# Side-chain replacements in a nanobody against Enterocin A immunity protein

Target, Enterocin A immunity protein from Streptococcus (possibly a single domain): MSALKWFSGGKNRKKEAVRILDLLIASHAQGYNQSQHFIKVLHQYQDELQSNGTSVPLIISRINVELASVLKEGKITVTPQESDYLKQLRAVSNIRYGY

Starting nanobody (VHH): QVQLQESGGGLVQAGGSLRLSCAASGTISSAQLIGWYRQAPGKERELVAGILRSGITVYADSVKGRFTISRDNAKNTVYLQMNSLKPEDTAVYYCAVLGFNRRGDDIVEFYWGQGTQVTVSS

In silico complex, binder last:
Amino acid sequence: MSALKWFSGGKNRKKEAVRILDLLIASHAQGYNQSQHFIKVLHQYQDELQSNGTSVPLIISRINVELASVLKEGKITVTPQESDYLKQLRAVSNIRYGY
Amino acid sequence: QVQLQESGGGLVQAGGSLRLSCAASGTISSAQLIGWYRQAPGKERELVAGILRSGITVYADSVKGRFTISRDNAKNTVYLQMNSLKPEDTAVYYCAVLGFNRRGDDIVEFYWGQGTQVTVSS
Repeated sequence: MSALKWFSGGKNRKKEAVRILDLLIASHAQGYNQSQHFIKVLHQYQDELQSNGTSVPLIISRINVELASVLKEGKITVTPQESDYLKQLRAVSNIRYGY
Repeated sequence: QVQLQESGGGLVQAGGSLRLSCAASGTISSAQLIGWYRQAPGKERELVAGILRSGITVYADSVKGRFTISRDNAKNTVYLQMNSLKPEDTAVYYCAVLGFNRRGDDIVEFYWGQGTQVTVSS
């Protein structure tokens, strides 16, 4: 059971998404059946998030939809840990602000 | 392309401290991750602490509050301060950099050090 943590402030949504993407890249790059395409897409999403501060919730929502398509169309296999990271990334769009 | 040299491992009693150092040759300024992994006998290599491309630091739950990662960009070196060591921390510790290969392929690769043994006696 993984408890969702309540994150404070709008900056935390962006930071958490970038952190999760970093962990996804590191995990996938370590594996035997890595997809360079998947890694490059994750890297590009990070660039987009870090260069744009005013549309972060929309970017994260779009990223999650696009990742589902990338994994399906590329027939990319993910580990259980990577699947959990993807779940966490989807949850970021639902994080409520705190102080 | 990137060479990593670890130092600072050894034998220490439980509750003690060690500081690991990793000197890098080559460019690490834009790495996706620079940090430390460890591998205990019979287990898979796991991330212990890392400095992400974003500048955010991450830690394994088992080391939070006890270990601190830091870097010195002028010396091209990354450090792991390990305090309150436990027998469960016994492992080979590897310095790692995840970055792009600049051979024109844009391949993302891990670069690993040779590893340094940390042994924590009870």

The site was a largely helical surface of the target. The nanobody's CDR2 faced target K15, R19 and D22 and reached across to H43, Q46 and D47. CDR1 met D22, I25, H43 and Q46, while CDR3 covered I25, A26, A29, Q30, Q36, I39 and H43. Residues are numbered sequentially along each chain, without an antibody numbering scheme.

All structures and binding effects here were computed, and none were measured. Each round altered the baseline, meaning the best design up to that point, and was compared with it.

## Round 1: L98Y and I107G

Both replacements fell in CDR3, where L98 rested against target I25, A26 and A29, and I107 against Q36. The variant ranked worse and was dropped. The model could not place it reliably. Tyrosine may have crowded a patch suited to leucine, or glycine may have loosened the loop by removing a side chain, but the effects could not be separated.

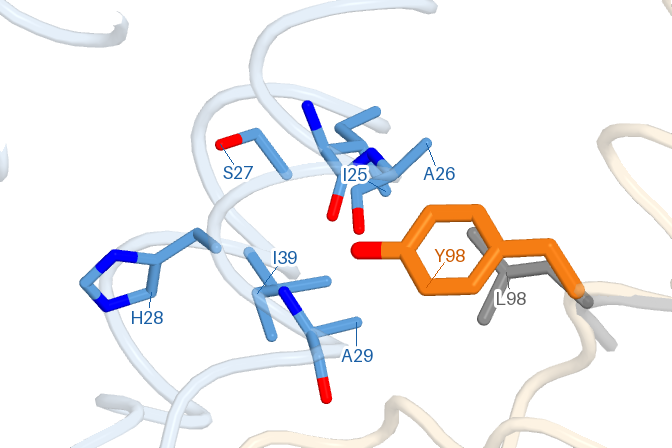
L98Y overlaid on the earlier pose near target I25, A26, A29 and I39, with the old side chain gray, the new one orange and target residues blue. Dashes in these pictures mark polar contacts in a single prediction; the discussion ignores those that don't recur across predictions.

## Round 2: I107V

Binder I107, in contact with target Q36, was shortened by one carbon. The result was less likely to bind, by the model, and the starting design remained the baseline. No dependable pose emerged to explain why such a modest change mattered.

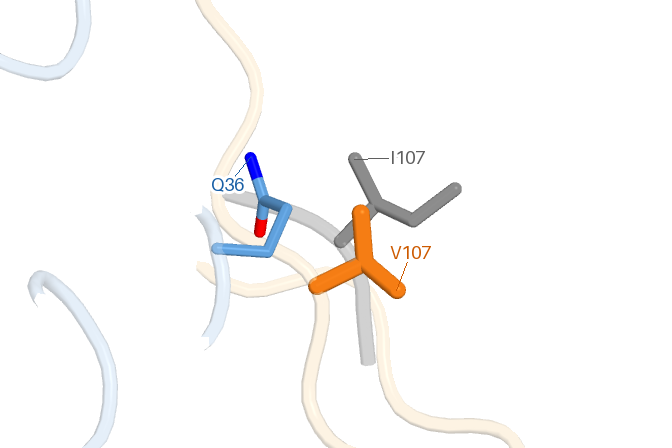
I107V beside target Q36.

## Round 3: D105E

D105 in CDR3 only grazed target K40, and glutamate kept its charge on a longer side chain. The replacement was predicted to be neutral and was not kept. E105 found no lasting partner. Elsewhere, binder L52 gained contact with target L23, I56 reached R19, and S54 formed a backbone hydrogen bond with D22, while F110 lost A26. These shifts brought no net benefit.

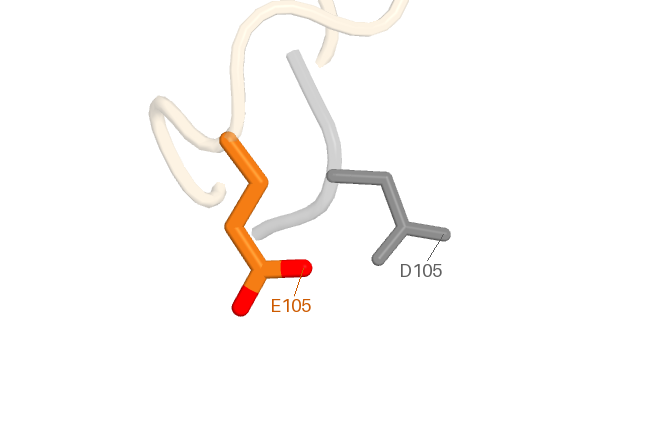
D105E, with no target residue near enough to draw.

## Round 4: L52F and L98V

L52 in CDR2, lying against target R19 and D22, became aromatic. L98, over target I25, A26 and A29, became shorter. Together the replacements were predicted to be deleterious, and the baseline stood. The binding arrangement was uncertain, leaving excess bulk at 52 and lost reach at 98 as possible causes.

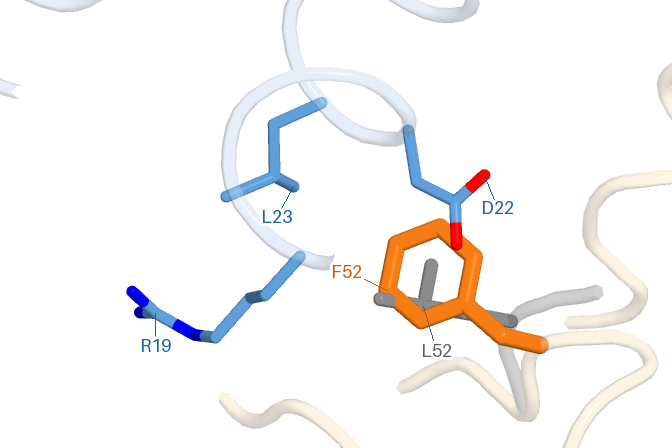
L52F overlaid on the earlier pose near target R19, D22 and L23.

## Round 5: I56W and L98V

I56 in CDR2 touched target K15. Its replacement with tryptophan was paired with valine at 98, where leucine covered target I25, A26 and A29. This design ranked worse and was set aside, with no trustworthy pose. L98V had now appeared in two losing pairs, which cast suspicion on it without clearing the bulky tryptophan.

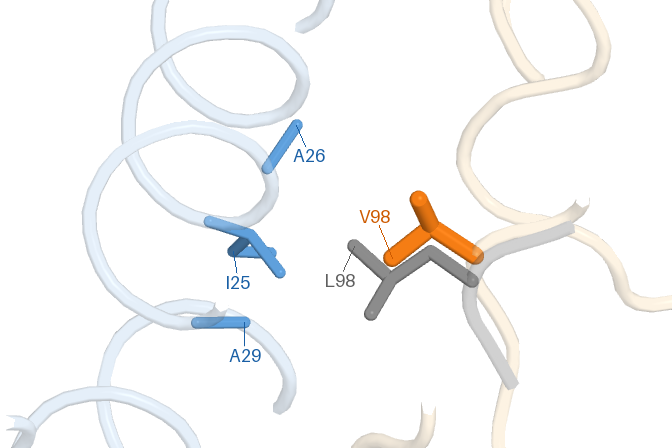
L98V near target I25, A26 and A29.

## Round 6: L52S

Binder L52, against target R19 and D22, gave way to a small polar serine. By the model, the variant was less likely to bind, so leucine stayed. Its position on the target was unresolved. Serine may have given up leucine's contact surface without supplying enough in return.

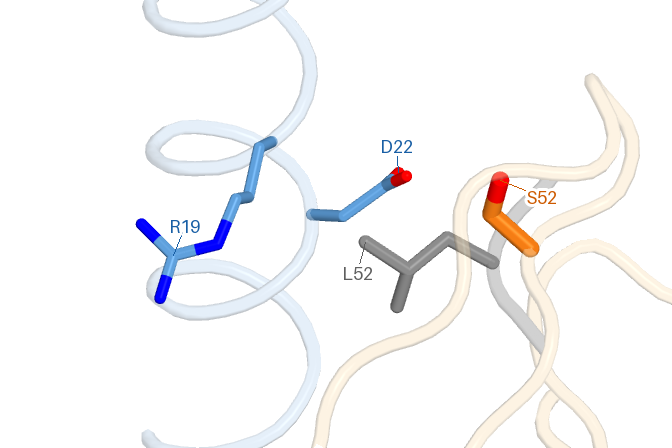
L52S overlaid on the earlier pose near target R19 and D22.

## Round 7: Q32L

Q32 in CDR1 hydrogen-bonded to target D22, H43 and Q46 and leaned on I25. Leucine is similar in size but has no polar group. The replacement was predicted to be beneficial and entered the baseline.

L32 made only light contact with target D22, I25 and H43, so the contacts did not readily explain the gain. One possibility is that glutamine's hydrogen bonds scarcely repaid the cost of shedding water, a cost that a nonpolar side chain avoids.

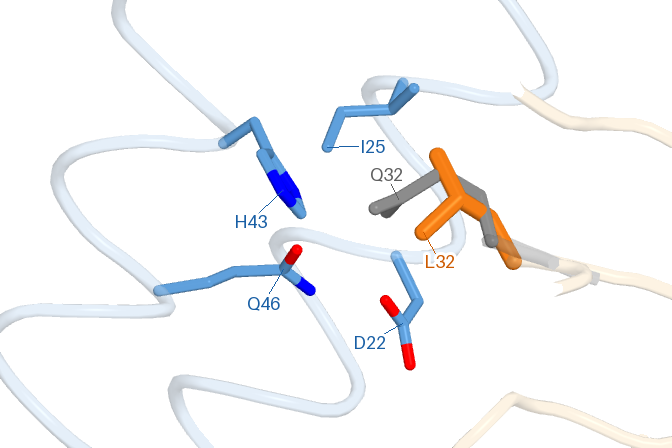
Q32L among target D22, I25, H43 and Q46.

## Round 8: D105E

Binder D105, still only brushing target K40, was lengthened to glutamate in the Q32L background. The variant ranked about level with the baseline and was not adopted. E105 again held no consistent contact, suggesting that this position lay too far toward the edge for the extra length to matter.

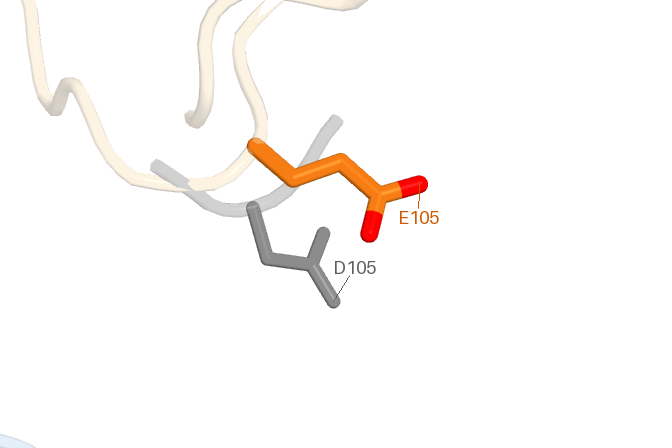
D105E, with no target residue within drawing range.

## Round 9: L52S

Serine replaced binder L52, which still lay against target R19 and D22, this time with L32 present. The design ranked worse and was discarded. Once more the model settled on no clear pose, so the CDR1 change had not made serine acceptable here.

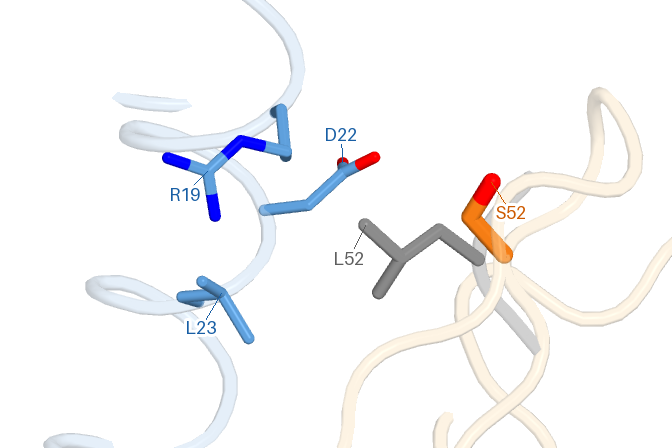
L52S overlaid on the earlier pose near target R19, D22 and L23.

## Round 10: L52D

The same leucine, next to target R19 and D22, was replaced with negatively charged aspartate. This variant was far more likely to bind, by the model, and became the baseline.

D52 sat against target D22, an approach of like charges that would ordinarily be unfavorable. Around it, binder L33 gained contact with D22, S54 hydrogen-bonded to Q50, and I56 reached V18, while L98 lost A26. The benefit may have come from this reseating of the loops and not from the acid pair itself. Serine had not helped, so being small and polar was apparently insufficient.

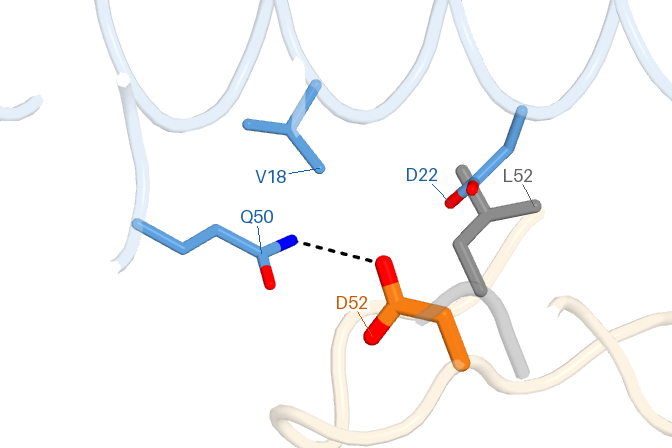
L52D near target V18, D22 and Q50, with the old binder overlaid on the new pose.

## Round 11: V58S

V58 in CDR2 lay against target R19 and L23. Serine substituted a hydroxyl-bearing side chain for its nonpolar branch. The replacement was predicted to be strongly deleterious, and valine was retained. Although no reliable pose was found, the result suggested that L23 and the aliphatic stem of R19 favored a hydrophobic partner.

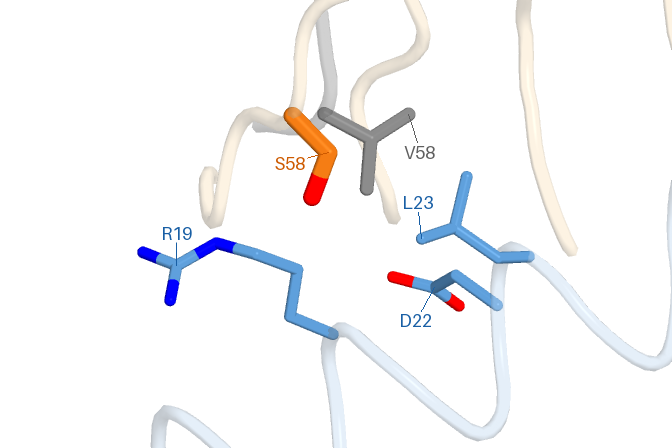
V58S overlaid on the earlier pose near target R19, D22 and L23.

## Round 12: D52A and F110L

Binder D52, beside target D22, lost its carboxylate. In CDR3, F110 lost the ring that covered target A26, A29 and Q30. The pair ranked far worse and was rejected, and the model could not dock it convincingly. Relieving the like-charge contact did not rescue this variant, but either replacement could have caused the decline.

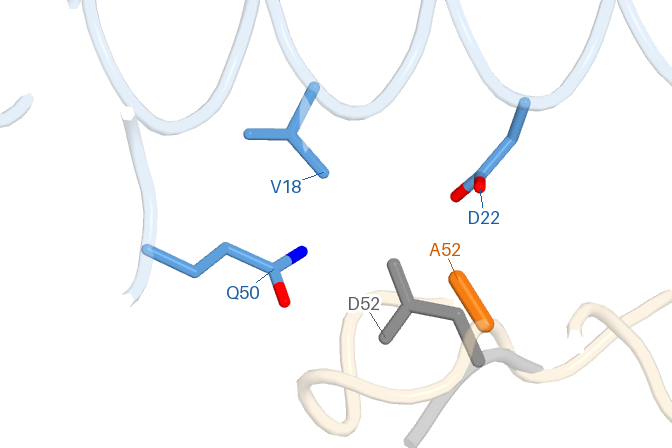
D52A overlaid on the earlier pose near target V18, D22 and Q50.

## Round 13: V58D and V108N

Two binder valines became polar. V58 touched target R19 and L23, while V108 in CDR3 touched I39 and made a backbone hydrogen bond with Q36. The model rated the variant much less likely to bind, leaving the baseline unchanged. No clear pose formed. Placing polar groups against L23 and I39 was plausibly costly, even with R19 nearby as a potential partner for aspartate, though neither replacement was isolated.

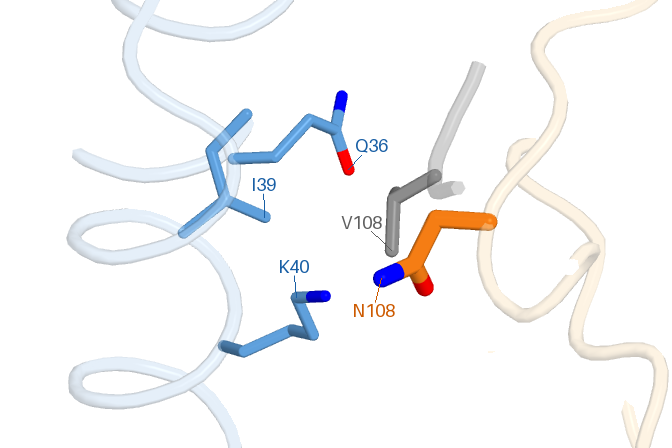
V108N overlaid on the earlier pose near target Q36, I39 and K40.

## Round 14: I34T and I56L

I34 in CDR1 had no persistent contact with the target, whereas I56 in CDR2 lay along target K15, V18 and R19. The design ranked better, and both replacements were carried forward.

T34 stayed out of regular contact, and L56 kept the same partners as isoleucine. Leucine's different branching may have fitted V18 and the long basic side chains better, or threonine may have acted within the nanobody. The contacts did not distinguish these explanations.

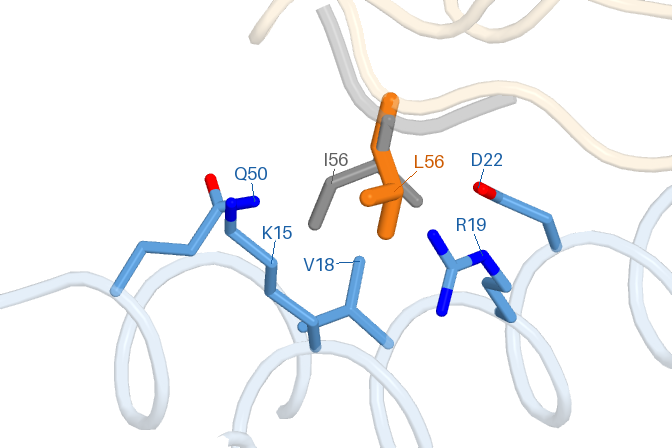
I56L among target K15, V18, R19, D22 and Q50.

## Round 15: I107V

Binder I107, still against target Q36, was shortened to valine in the updated baseline. The predicted effect was neutral, and isoleucine stayed. V107 preserved the Q36 contact. Since the same replacement had ranked worse in round 2, tolerance here appeared to depend on the rest of the interface.

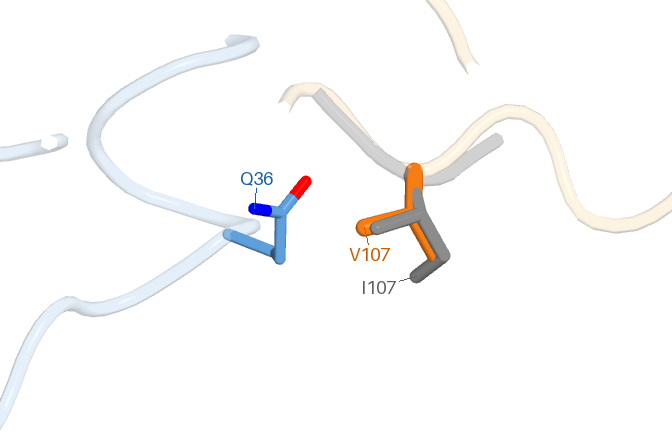
I107V next to target Q36.

## Round 16: L32A

Binder L32, by now resting against target H43, was trimmed to alanine. The variant ranked far worse and was not retained. It had no well-defined pose, but the loss suggested that leucine did more than remove glutamine's polar group. Its bulk probably helped fill the space beside H43.

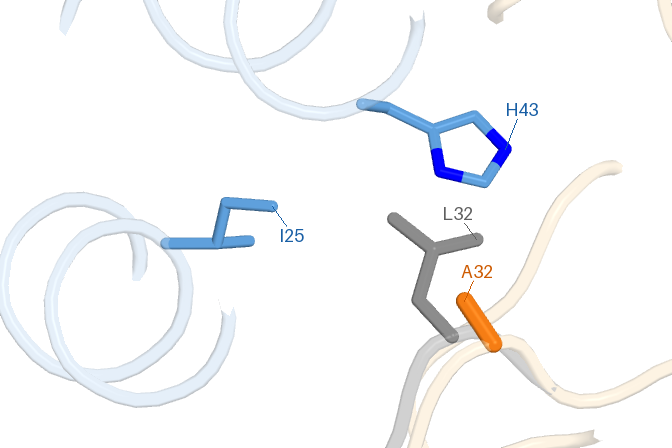
L32A overlaid on the earlier pose near target I25 and H43.

## Round 17: V58Y and L98W

Large aromatic side chains replaced binder V58, against target R19 and L23, and binder L98, against I25 and A29. The combination was predicted to be strongly deleterious and was dropped. The model found no convincing placement. Crowding at either position was plausible, since both had accommodated smaller aliphatic residues against the helical surface.

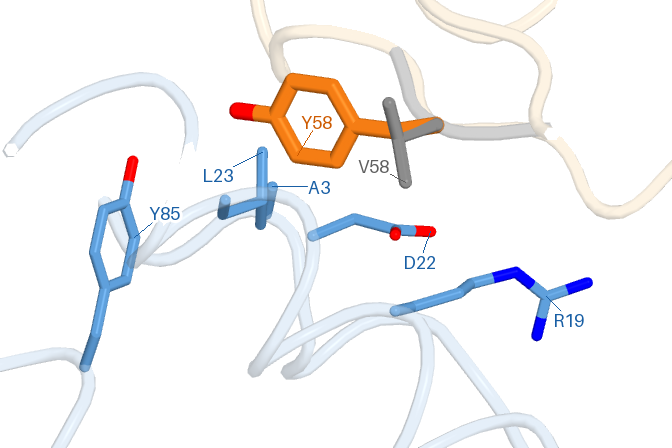
V58Y overlaid on the earlier pose near target A3, R19, D22, L23 and Y85.

## Round 18: D106T

D106 in CDR3 made a backbone hydrogen bond with target K40, and threonine removed its negative charge. The variant was about as likely to bind, by the model, and the baseline was kept. T106 preserved the bond, consistent with an interaction that depended little on this side chain.

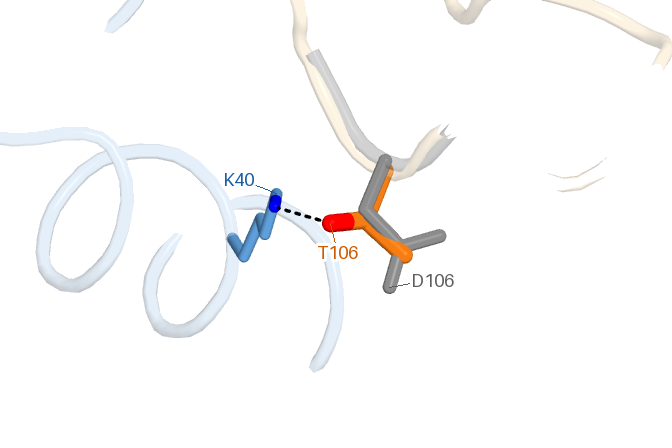
D106T beside target K40.

## Round 19: D52S and V58I

Binder D52, against target D22, became serine, while V58, against target R19 and L23, grew by one carbon. The design ranked far worse and was not adopted.

S52 touched D22 and hydrogen-bonded to it, a seemingly better pairing than two acids. However, I58 only skimmed target A26, and binder L33 lost contact with D22. The hydrogen bond from binder S54 to target Q50 disappeared, as did the backbone bond from T57 to R19. The local gain apparently failed to offset a wider displacement, for which either replacement could have been responsible.

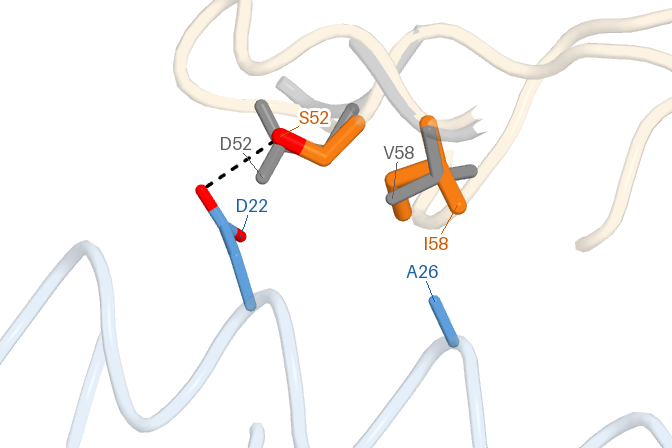
D52S and V58I near target D22 and A26, with the old binder overlaid on the new pose.

## The resulting design

The best design came from round 14 and carried Q32L, I34T, L52D and I56L. It ranked far better than the start, and its predicted interface was moderately confident.

Final nanobody: QVQLQESGGGLVQAGGSLRLSCAASGTISSALLTGWYRQAPGKERELVAGIDRSGLTVYADSVKGRFTISRDNAKNTVYLQMNSLKPEDTAVYYCAVLGFNRRGDDIVEFYWGQGTQVTVSS

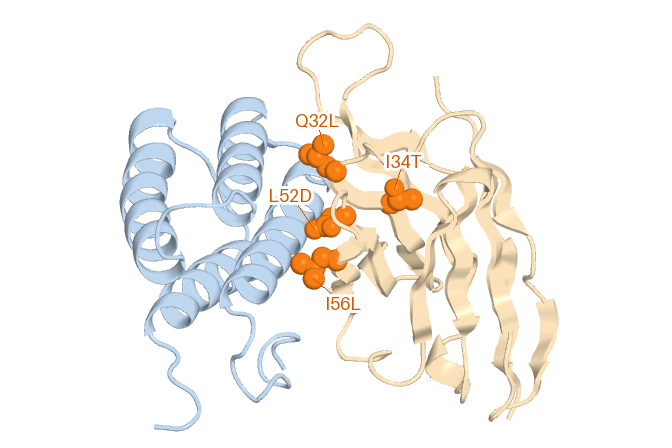
The whole final complex, with the target pale blue, the binder pale orange and side chains that differ from the start as orange spheres.

## What this target wants from a binder

The predictions favored aliphatic side chains of well-matched size: leucine at binder position 32 against target H43, valine at 58 against R19 and L23, and leucine at 56 along K15, V18 and R19, although L56 was tested only with T34. Aspartate at 52 gave the largest gain despite neighboring target D22. It was accompanied by binder L33 against D22 and hydrogen bonds from binder R53, S54 and T57 to target H43, Q50 and R19, respectively.

In CDR3, the favored design kept L98 over target I25 and A29, F100 against H43, V108 against I39, and F110 over A26, A29 and Q30. Backbone hydrogen bonds linked binder 106 to K40, 108 to Q36, and framework R45 to Q30. The evidence for these side chains was weaker, because 98, 108 and 110 changed only in pairs and 100 never changed. Glutamate at 105 and threonine at 106 were tolerated, as was valine at 107 in the later background, but none helped.

The predictions argued against alanine at 32, serine at 52 or 58 and, less directly, larger aromatics at 52, 56, 58 and 98. They favored preserving the seating of the loops as a whole over adding any one hydrogen bond or relieving any one charge clash.